Target, a GAF domain-containing protein from Burkholderia ubonensis: MSTANDWFKHVEDAFQRTVGHRLFTAMRIVASGGEAERIYSNDERAYPLTGRKPMLRDAWYTRVVVEQRSFLARQPDEFRAFYADHEKIVAMGLGSAINVPVIHDGHVLGTINLLDRCHAYAESVLPTCERLAHGAVQAFLSAAAGSGK

Starting minibinder, 71 residues: MRERKEEIKERLRERFPELAPLENLGFSDLDKDPDAIEDVLILFEIFAEGFGYSEEAIEELKEILREYARQ

A model of the two together, with the target as the first chain:
Amino acid sequence: MSTANDWFKHVEDAFQRTVGHRLFTAMRIVASGGEAERIYSNDERAYPLTGRKPMLRDAWYTRVVVEQRSFLARQPDEFRAFYADHEKIVAMGLGSAINVPVIHDGHVLGTINLLDRCHAYAESVLPTCERLAHGAVQAFLSAAAGSGK
Amino acid sequence: MRERKEEIKERLRERFPELAPLENLGFSDLDKDPDAIEDVLILFEIFAEGFGYSEEAIEELKEILREYARQ
């Protein structure tokens, strides 16, 4: 019936109808929080599903993974220190971002990531984002099972 | 202690079994914040559409969720 990708497409549709985005990705947290893996992207030309990258234990990690709170950047100056690809993001016409923790049994499975034009997002949309991210739990669990645990 | 809310949850699980992954979190959101209803309705509707439920079934699903939120 549904694959993890199909499930993510439904989640993306819910976000598109409510909050809106130009770029939508999902990153799974692996290796006990030491790495992240992109498992969904609505723009695979720019953001393919490849490999794992290390996760730094910086202020972003503390906020999103430890404190389980969404990260919001309203403009590039607010994500430049955390996003290694910030120049690529800006070159694509994007300038604001939300990283939403997907929480299951008290743990962050990964993040749903929304990007749009500068100043597209404000704090007021974060509760909606966090509620909609609940729809992604099954997709993250399915992706983990398929990757060999 | 067991209330109308538990009866509503049982109805939803029986009628819409494919939506089980959303249920505990959706109901928890409604218990915590009455303003969550619109987000919960959109999420459940989109997933129900994805599972192929009819428009009539989806309207029934939405009414079940609204009934829960009114408790």
């Amino acid at each position: 019936m549904s694959t993890a990708n199909d499930w993510f497409k439904h989640v993306e549709d819910a976000f598109q109808r409510t909050v809106g985005h130009r770029l939508f990705t999902a990153m799974r947290i692996v290796a006990s929080g030491g790495e992240a893996e992109r498992i969904y992207s609505n723009d695979e030309r720019a953001y393919p599903l490849t490999g794992r990258k290390p996760m730094l234990r910086d202020a972003w990690y503390t906020r999103v993974v430890v404190e389980q709170r969404s990260f919001l950047a309203r403009q590039p100056d607010e994500f430049r220190a955390f996003y290694a690809d910030h120049e690529k993001i800006v070159a694509m016409g994007l300038g604001s971002a939300i990283n939403v923790p997907v929480i299951h049994d008290g743990h962050v499975l990964g993040t749903i990531n929304l990007l749009d034009r500068c100043h597209a997002y404000a704090e007021s949309v974060l509760p909606t984002c966090e509620r909609l991210a609940h729809g992604a739990v099954q997709a993250f669990l399915s992706a983990a099972a398929g990757s060999g645990k | 202690m067991r209330e109308r809310k538990e009866e509503i949850k049982e109805r939803l699980r029986e009628r819409f079994p494919e939506l089980a992954p959303l249920e505990n979190l959706g109901f928890s959101d409604l218990d915590k914040d009455p303003d969550a209803i619109e987000d919960v309705l959109i999420l459940f509707e989109i997933f129900a559409e994805g599972f192929g439920y009819s428009e009539e079934a989806i309207e029934e699903l939405k009414e079940i969720l609204r009934e829960y939120a009114r408790q």

The site is a helical surface formed by target residues W7, H10, V11, D13, A14, R17, T18, T128, R131, L132, H134, G135, V137 and Q138. The binder meets it with helices 2 and 3 and their connecting loop. All structures and binding effects here are computed from modelled complexes, not measured. Each design alters the incumbent, the best binder so far, and is compared with it.

## Design 1

What does G26N do in helix 2?

Prediction: It ranks better and becomes the incumbent. Glycine makes no lasting contact, while asparagine grazes target R131 and H134. Contact this light explains little; replacing a flexible glycine may also steady the helix.

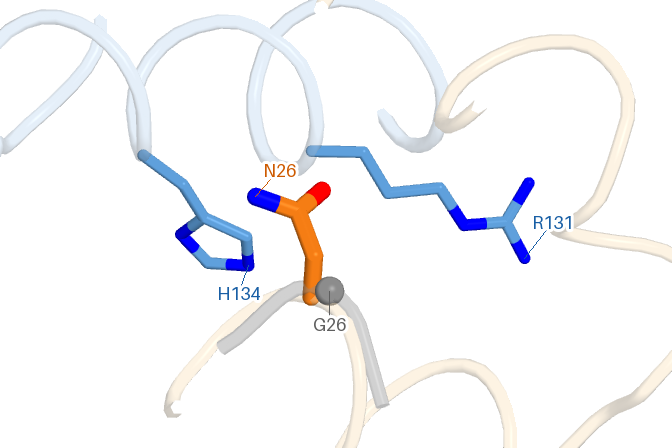
G26N beside target R131 and H134, with the old residue gray, the new one orange and the target's residues blue. Throughout, dashed lines are the polar contacts of just the one model drawn; some don't hold up in repeat predictions, and the text doesn't count them.

## Design 2

How does D35E/F51M, in helix 3, fare?

Prediction: The pair comes out ahead and is kept. Neither acid at 35 engages the target. Flexible M51 retains phenylalanine's contact with target W7 and adds H10, a plausible benefit. However, the binder also shifts, and D33 loses its salt bridge to target R131, so the cause is uncertain.

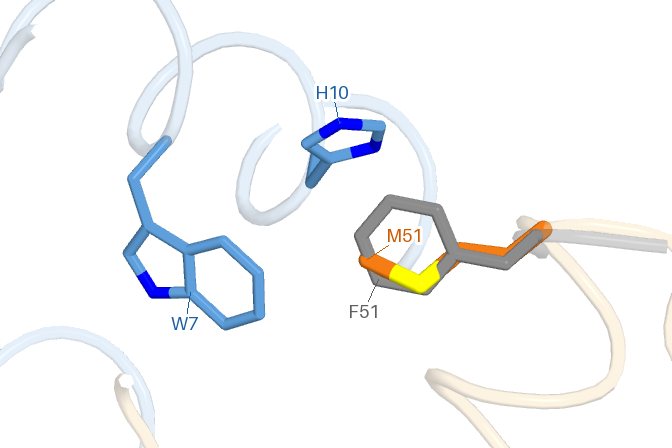
F51M near target W7 and H10, with the old binder overlaid on the new pose.

## Design 3

What follows from L25G/I42V/M51F, across both helices?

Prediction: Predicted binding is essentially unchanged, and the incumbent stays. Glycine gives up most of leucine's packing on target H134 and V137, and F51 loses target H10. In a shifted pose, V42 moves from target R131 to A14 and T18, and D33 regains its salt bridge. Gains and losses may cancel.

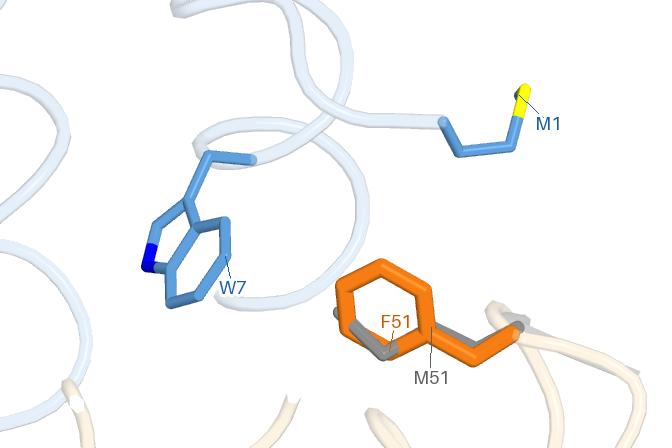
M51F near target M1 and W7, with the old binder overlaid on the new pose.

## Design 4

What about E18A/F47E, in helices 2 and 3?

Prediction: It ranks far worse, with no reliable complex. Binder E18 only brushes target W7, whereas F47 lies against target W7, H10, V11, A14 and G135. Putting a charge on that largely nonpolar patch is the likelier cause, though the pair is not separated.

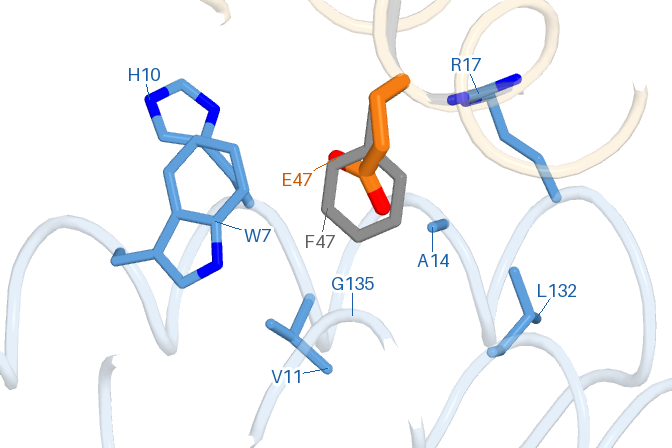
F47E placed in the earlier pose, among target residues including W7, H10 and V11.

## Design 5

Does I42V alone, in helix 3, matter?

Prediction: It ranks about level and is not kept. Valine rests against target R131 just as isoleucine does, so the extra carbon appears dispensable.

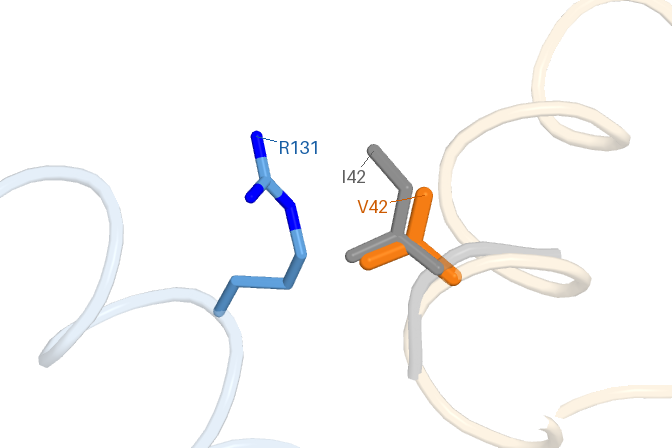
I42V beside target R131.

## Design 6

Where does P21L/I42L/I46E, spanning both helices, rank?

Prediction: Far behind the incumbent. L21 adds target Q138 to proline's contact with W7, and L42 still meets target R131. E46 gains a salt bridge to target R17 but loses isoleucine's packing on A14. Holding a carboxylate near target L132 may cost more than the bridge returns, although any of the three could contribute.

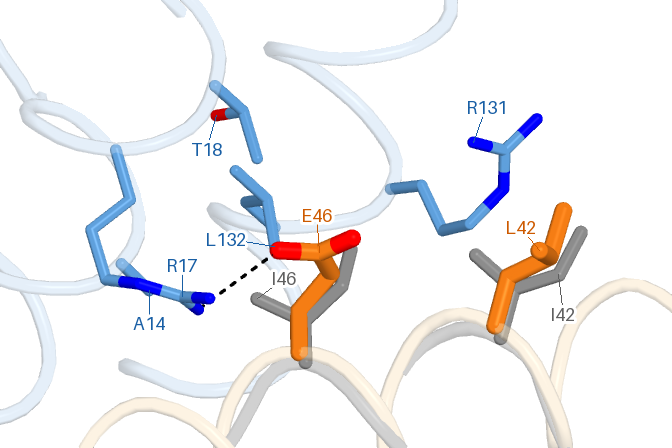
I46E and I42L among target A14, R17, T18, R131 and L132.

## Design 7

How does helix 2 respond to P21E/D29Q?

Prediction: The pair is expected to reduce affinity. E21 touches target Q138 as well as W7, and Q29 preserves aspartate's hydrogen bond to target H134. Binder L25 slips from target H134 to Q138. These modest differences do not clearly explain the loss.

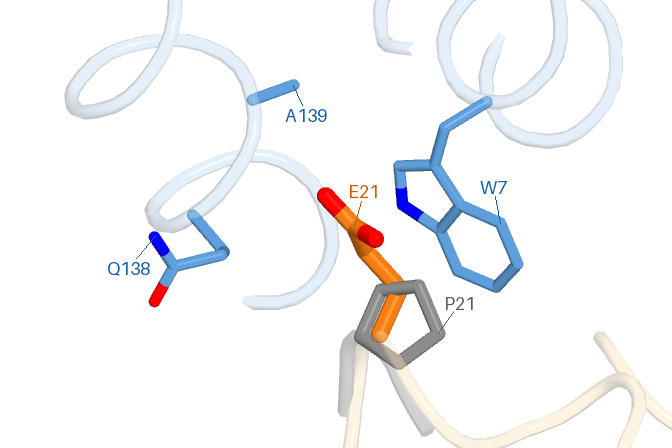
P21E near target W7, Q138 and A139.

## Design 8

What is the effect of M51A in helix 3?

Prediction: Predicted binding is reduced. Alanine no longer reaches target W7 and H10, and binder I46 loses target T18. This lone substitution suggests that a long side chain at 51 helps in this pose.

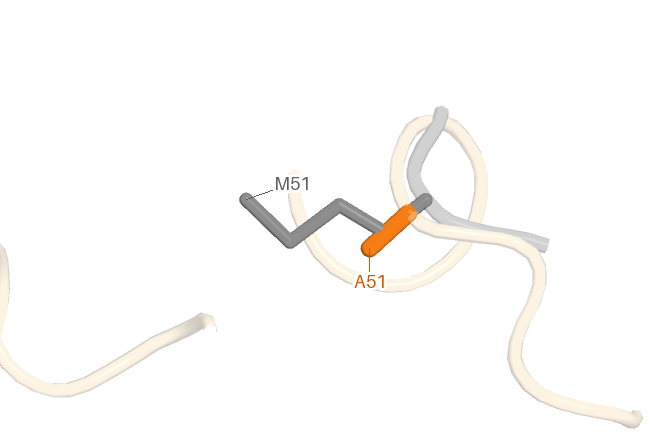
M51A with the old binder overlaid on the new pose, and no target residue close enough to draw.

## Design 9

What happens with L25V/I42V, one in each helix?

Prediction: A predicted gain, and both are carried forward. The valines keep their predecessors' partners: target H134 and V137 for position 25, and R131 for 42. Binder K32 gains a salt bridge to target D105, and L43 reaches target H134. Since I42V alone is neutral, L25V probably makes the difference, perhaps by letting the binder settle closer.

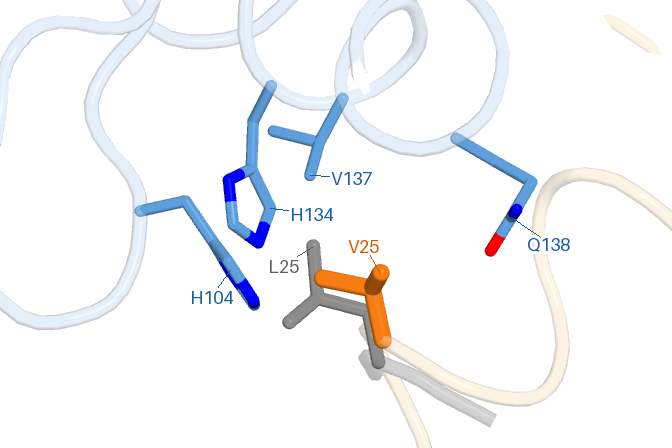
L25V among target H104, H134, V137 and Q138.

## Design 10

How does D29S/L43F/I46L, across both helices, compare?

Prediction: It falls far behind, without a dependable pose. In the incumbent, D29 hydrogen-bonds to target H134, L43 sits on target L132, H134 and G135, and I46 covers target A14, T18 and L132. Phenylalanine may be too bulky at 43, but three contact positions change at once.

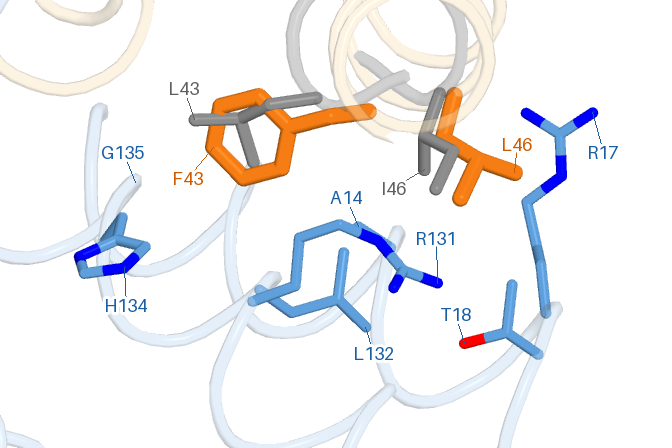
I46L and L43F with target residues including A14, L132 and G135.

## Design 11

What does P21F do by itself in helix 2?

Prediction: It brings a large predicted loss. The ring adds target Q138 to proline's contact with W7, but the binder moves. L22 leaves target W7 and G135, and K32 loses its bridge to target D105. The added bulk seems to displace useful neighbours.

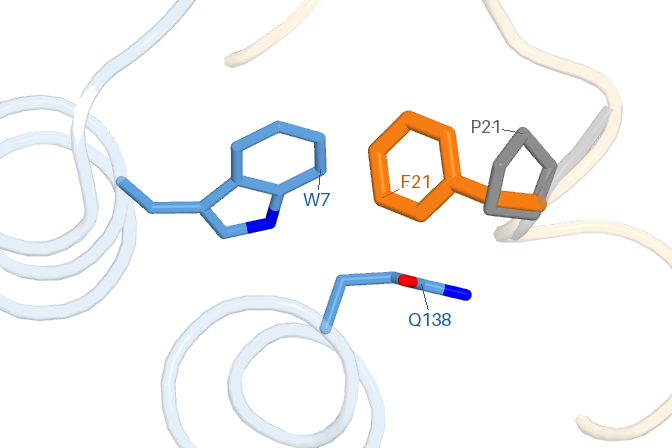
P21F near target W7 and Q138, with the old binder overlaid on the new pose.

## Design 12

And I46E/F47G, side by side in helix 3?

Prediction: This ranks much worse, and no credible complex emerges. Glycine removes the ring lying on target W7, H10 and V11, while glutamate puts charge where isoleucine meets target A14 and L132. Stripping adjacent hydrophobic contacts probably undermines the centre of the interface.

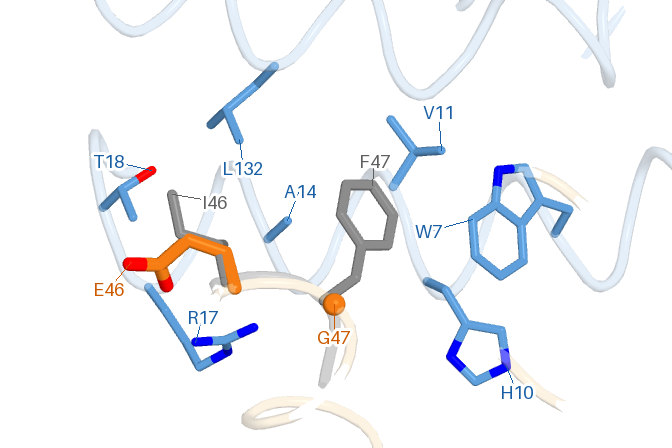
I46E and F47G placed in the earlier pose, near target residues including W7, A14 and L132.

## Design 13

What comes of D29N/E49Y, in helices 2 and 3?

Prediction: Predicted binding is greatly reduced, leaving the pose uncertain. D29 hydrogen-bonds to target H134 in the incumbent, and E49 just reaches target R17. Removing both acids may weaken attraction to this arginine-bearing surface, but their separate effects are unknown.

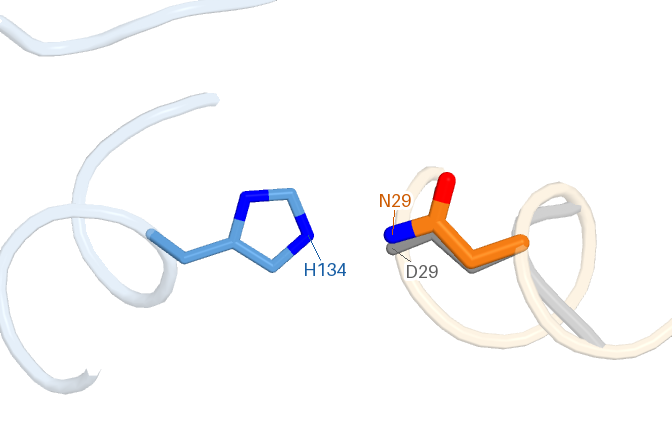
D29N placed in the earlier pose, beside target H134.

## Design 14

How does P21F/E23L/I46T, over both helices, turn out?

Prediction: It comes out ahead and is the new incumbent. The pose shifts, moving position 21 from target W7 to Q138. L23 meets target G135, where glutamate had no stable contact. T46 trades target T18 and L132 for D13, keeps A14, and hydrogen-bonds to the target backbone at H10 instead of R17. N26 now bonds to the backbone of target R131. Because P21F alone ranks far worse, its partners apparently allow an arrangement that accommodates the ring.

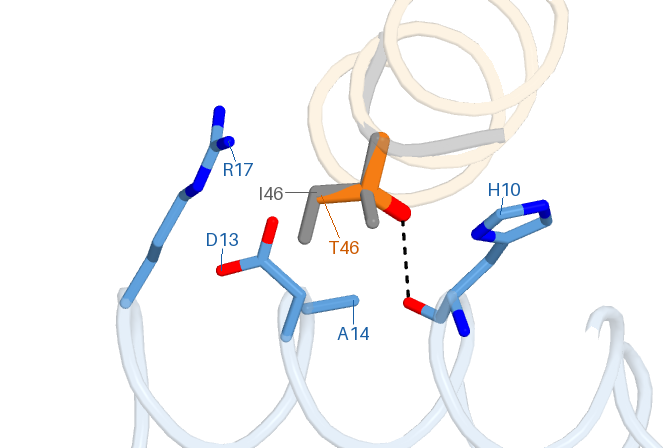
I46T among target H10, D13, A14 and R17, with the old binder overlaid on the new pose.

## Design 15

What is the result of E45I/F47V in helix 3?

Prediction: A large predicted loss. Isoleucine forfeits the salt bridge from E45 to target R17. Valine still touches target W7 and H10 but misses V11, which phenylalanine reaches. Both the lost charge pair and the thinner packing plausibly count.

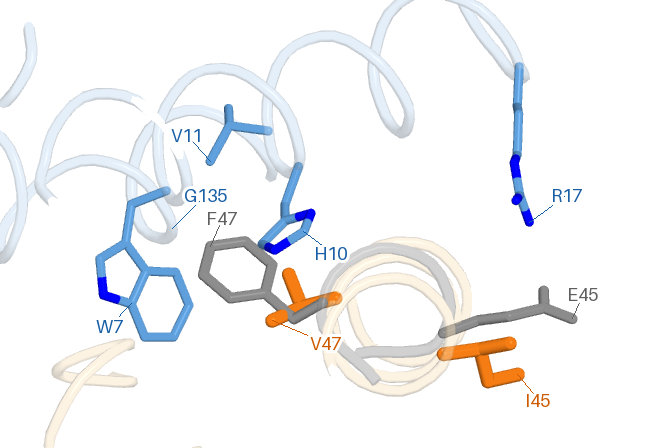
F47V and E45I near target residues including W7, V11 and R17.

## Design 16

Does D29E, in helix 2, change anything?

Prediction: It ranks worse. Glutamate keeps the hydrogen bond to target H134 and adds a salt bridge to R131. Yet binder L22 loses target W7 and Q138, and L23 loses G135. The longer side chain may nudge helix 2 out of place.

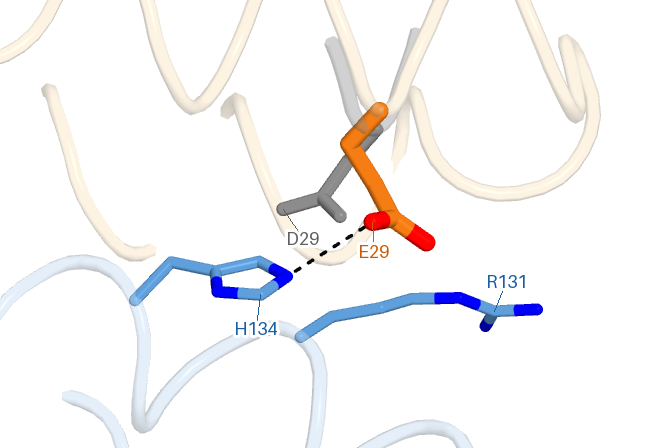
D29E beside target R131 and H134.

## Design 17

How about D33N/L43M/F47M, in the loop and helix 3?

Prediction: It lands far behind, with no trustworthy pose. Asparagine lacks the charge that pairs D33 with target R131. Flexible methionines may poorly reproduce the fit of L43 on target V11, L132 and G135, and of F47 on target W7, H10 and V11. No single cause is isolated.

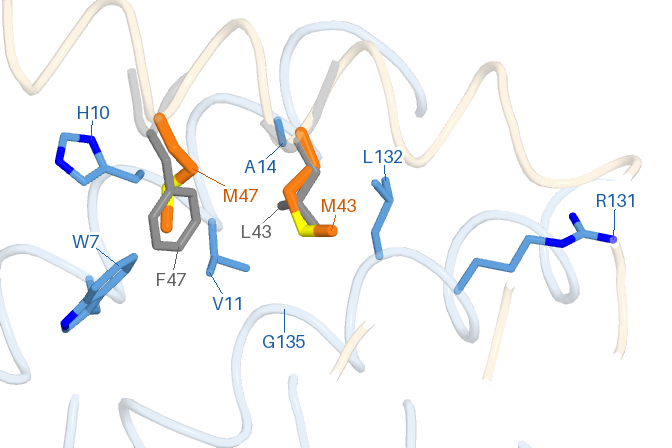
F47M and L43M among target residues including W7, V11, L132 and G135.

## Design 18

What does F21L/A36I, in helices 2 and 3, do?

Prediction: It is expected to reduce affinity sharply. L21 touches target W7 as well as Q138, but I36 loses alanine's contact with target R131. The binder shifts, breaking the N26 backbone hydrogen bond and pulling L23 off target G135. Isoleucine may be too large at 36, though F21L could share responsibility.

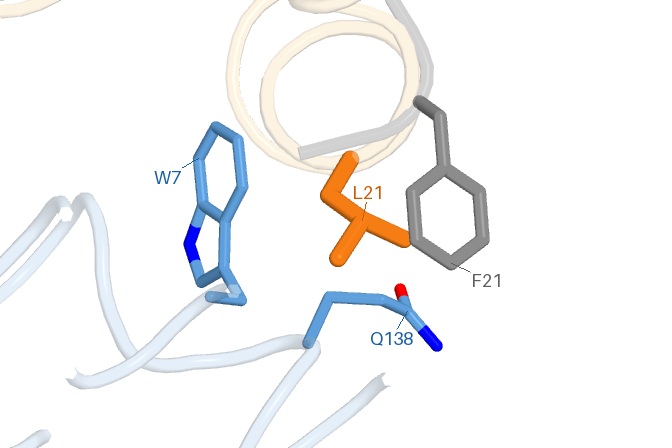
F21L near target W7 and Q138, with the old binder overlaid on the new pose.

## What the target wants

Design 14 is the best overall. It carries P21F/E23L/L25V/G26N/D35E/I42V/I46T/F51M and ranks far better than the start, with a confidently predicted interface.

Its sequence: MRERKEEIKERLRERFPELAFLLNVNFSDLDKDPEAIEDVLVLFETFAEGMGYSEEAIEELKEILREYARQ

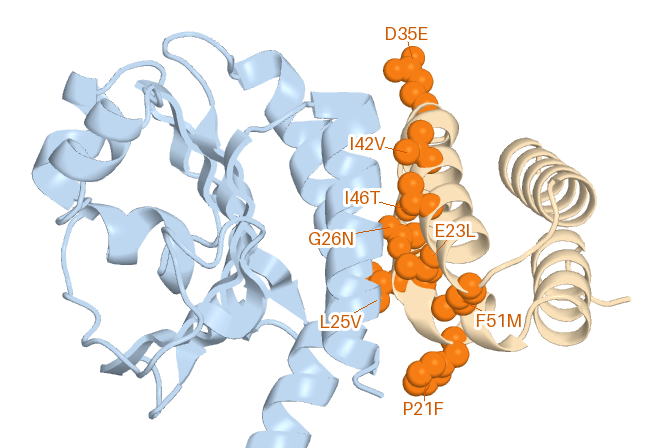
The whole final complex, with the target pale blue, the binder pale orange and side chains that differ from the start as orange spheres.

The predictions favor a hydrophobic centre on the binder: F47 against target W7, H10 and V11, and L43 against target V11, L132 and G135. Every design replacing either ranks far worse, though always with other substitutions present. Valine suffices at 42. At 46, isoleucine or a hydrogen-bonding threonine fits, while both designs with glutamate fall far behind. Methionine beats alanine at 51 in the earlier pose, although it is not among the final contacts.

On helix 2, the predictions favor valine at 25 against target H134 and V137, asparagine at 26, and the short aspartate at 29 bonding to target H134. F21 is favored only in company with L23 and T46.

Around this centre, the best model pairs binder D33 and D39 with target R131, and E45 and E49 with target R17, although E49 also lies near the like-charged target D13. The predictions argue against charge in the hydrophobic centre, removing several flanking acids, and added bulk or length that displaces neighbouring contacts, even when it offers a new salt bridge.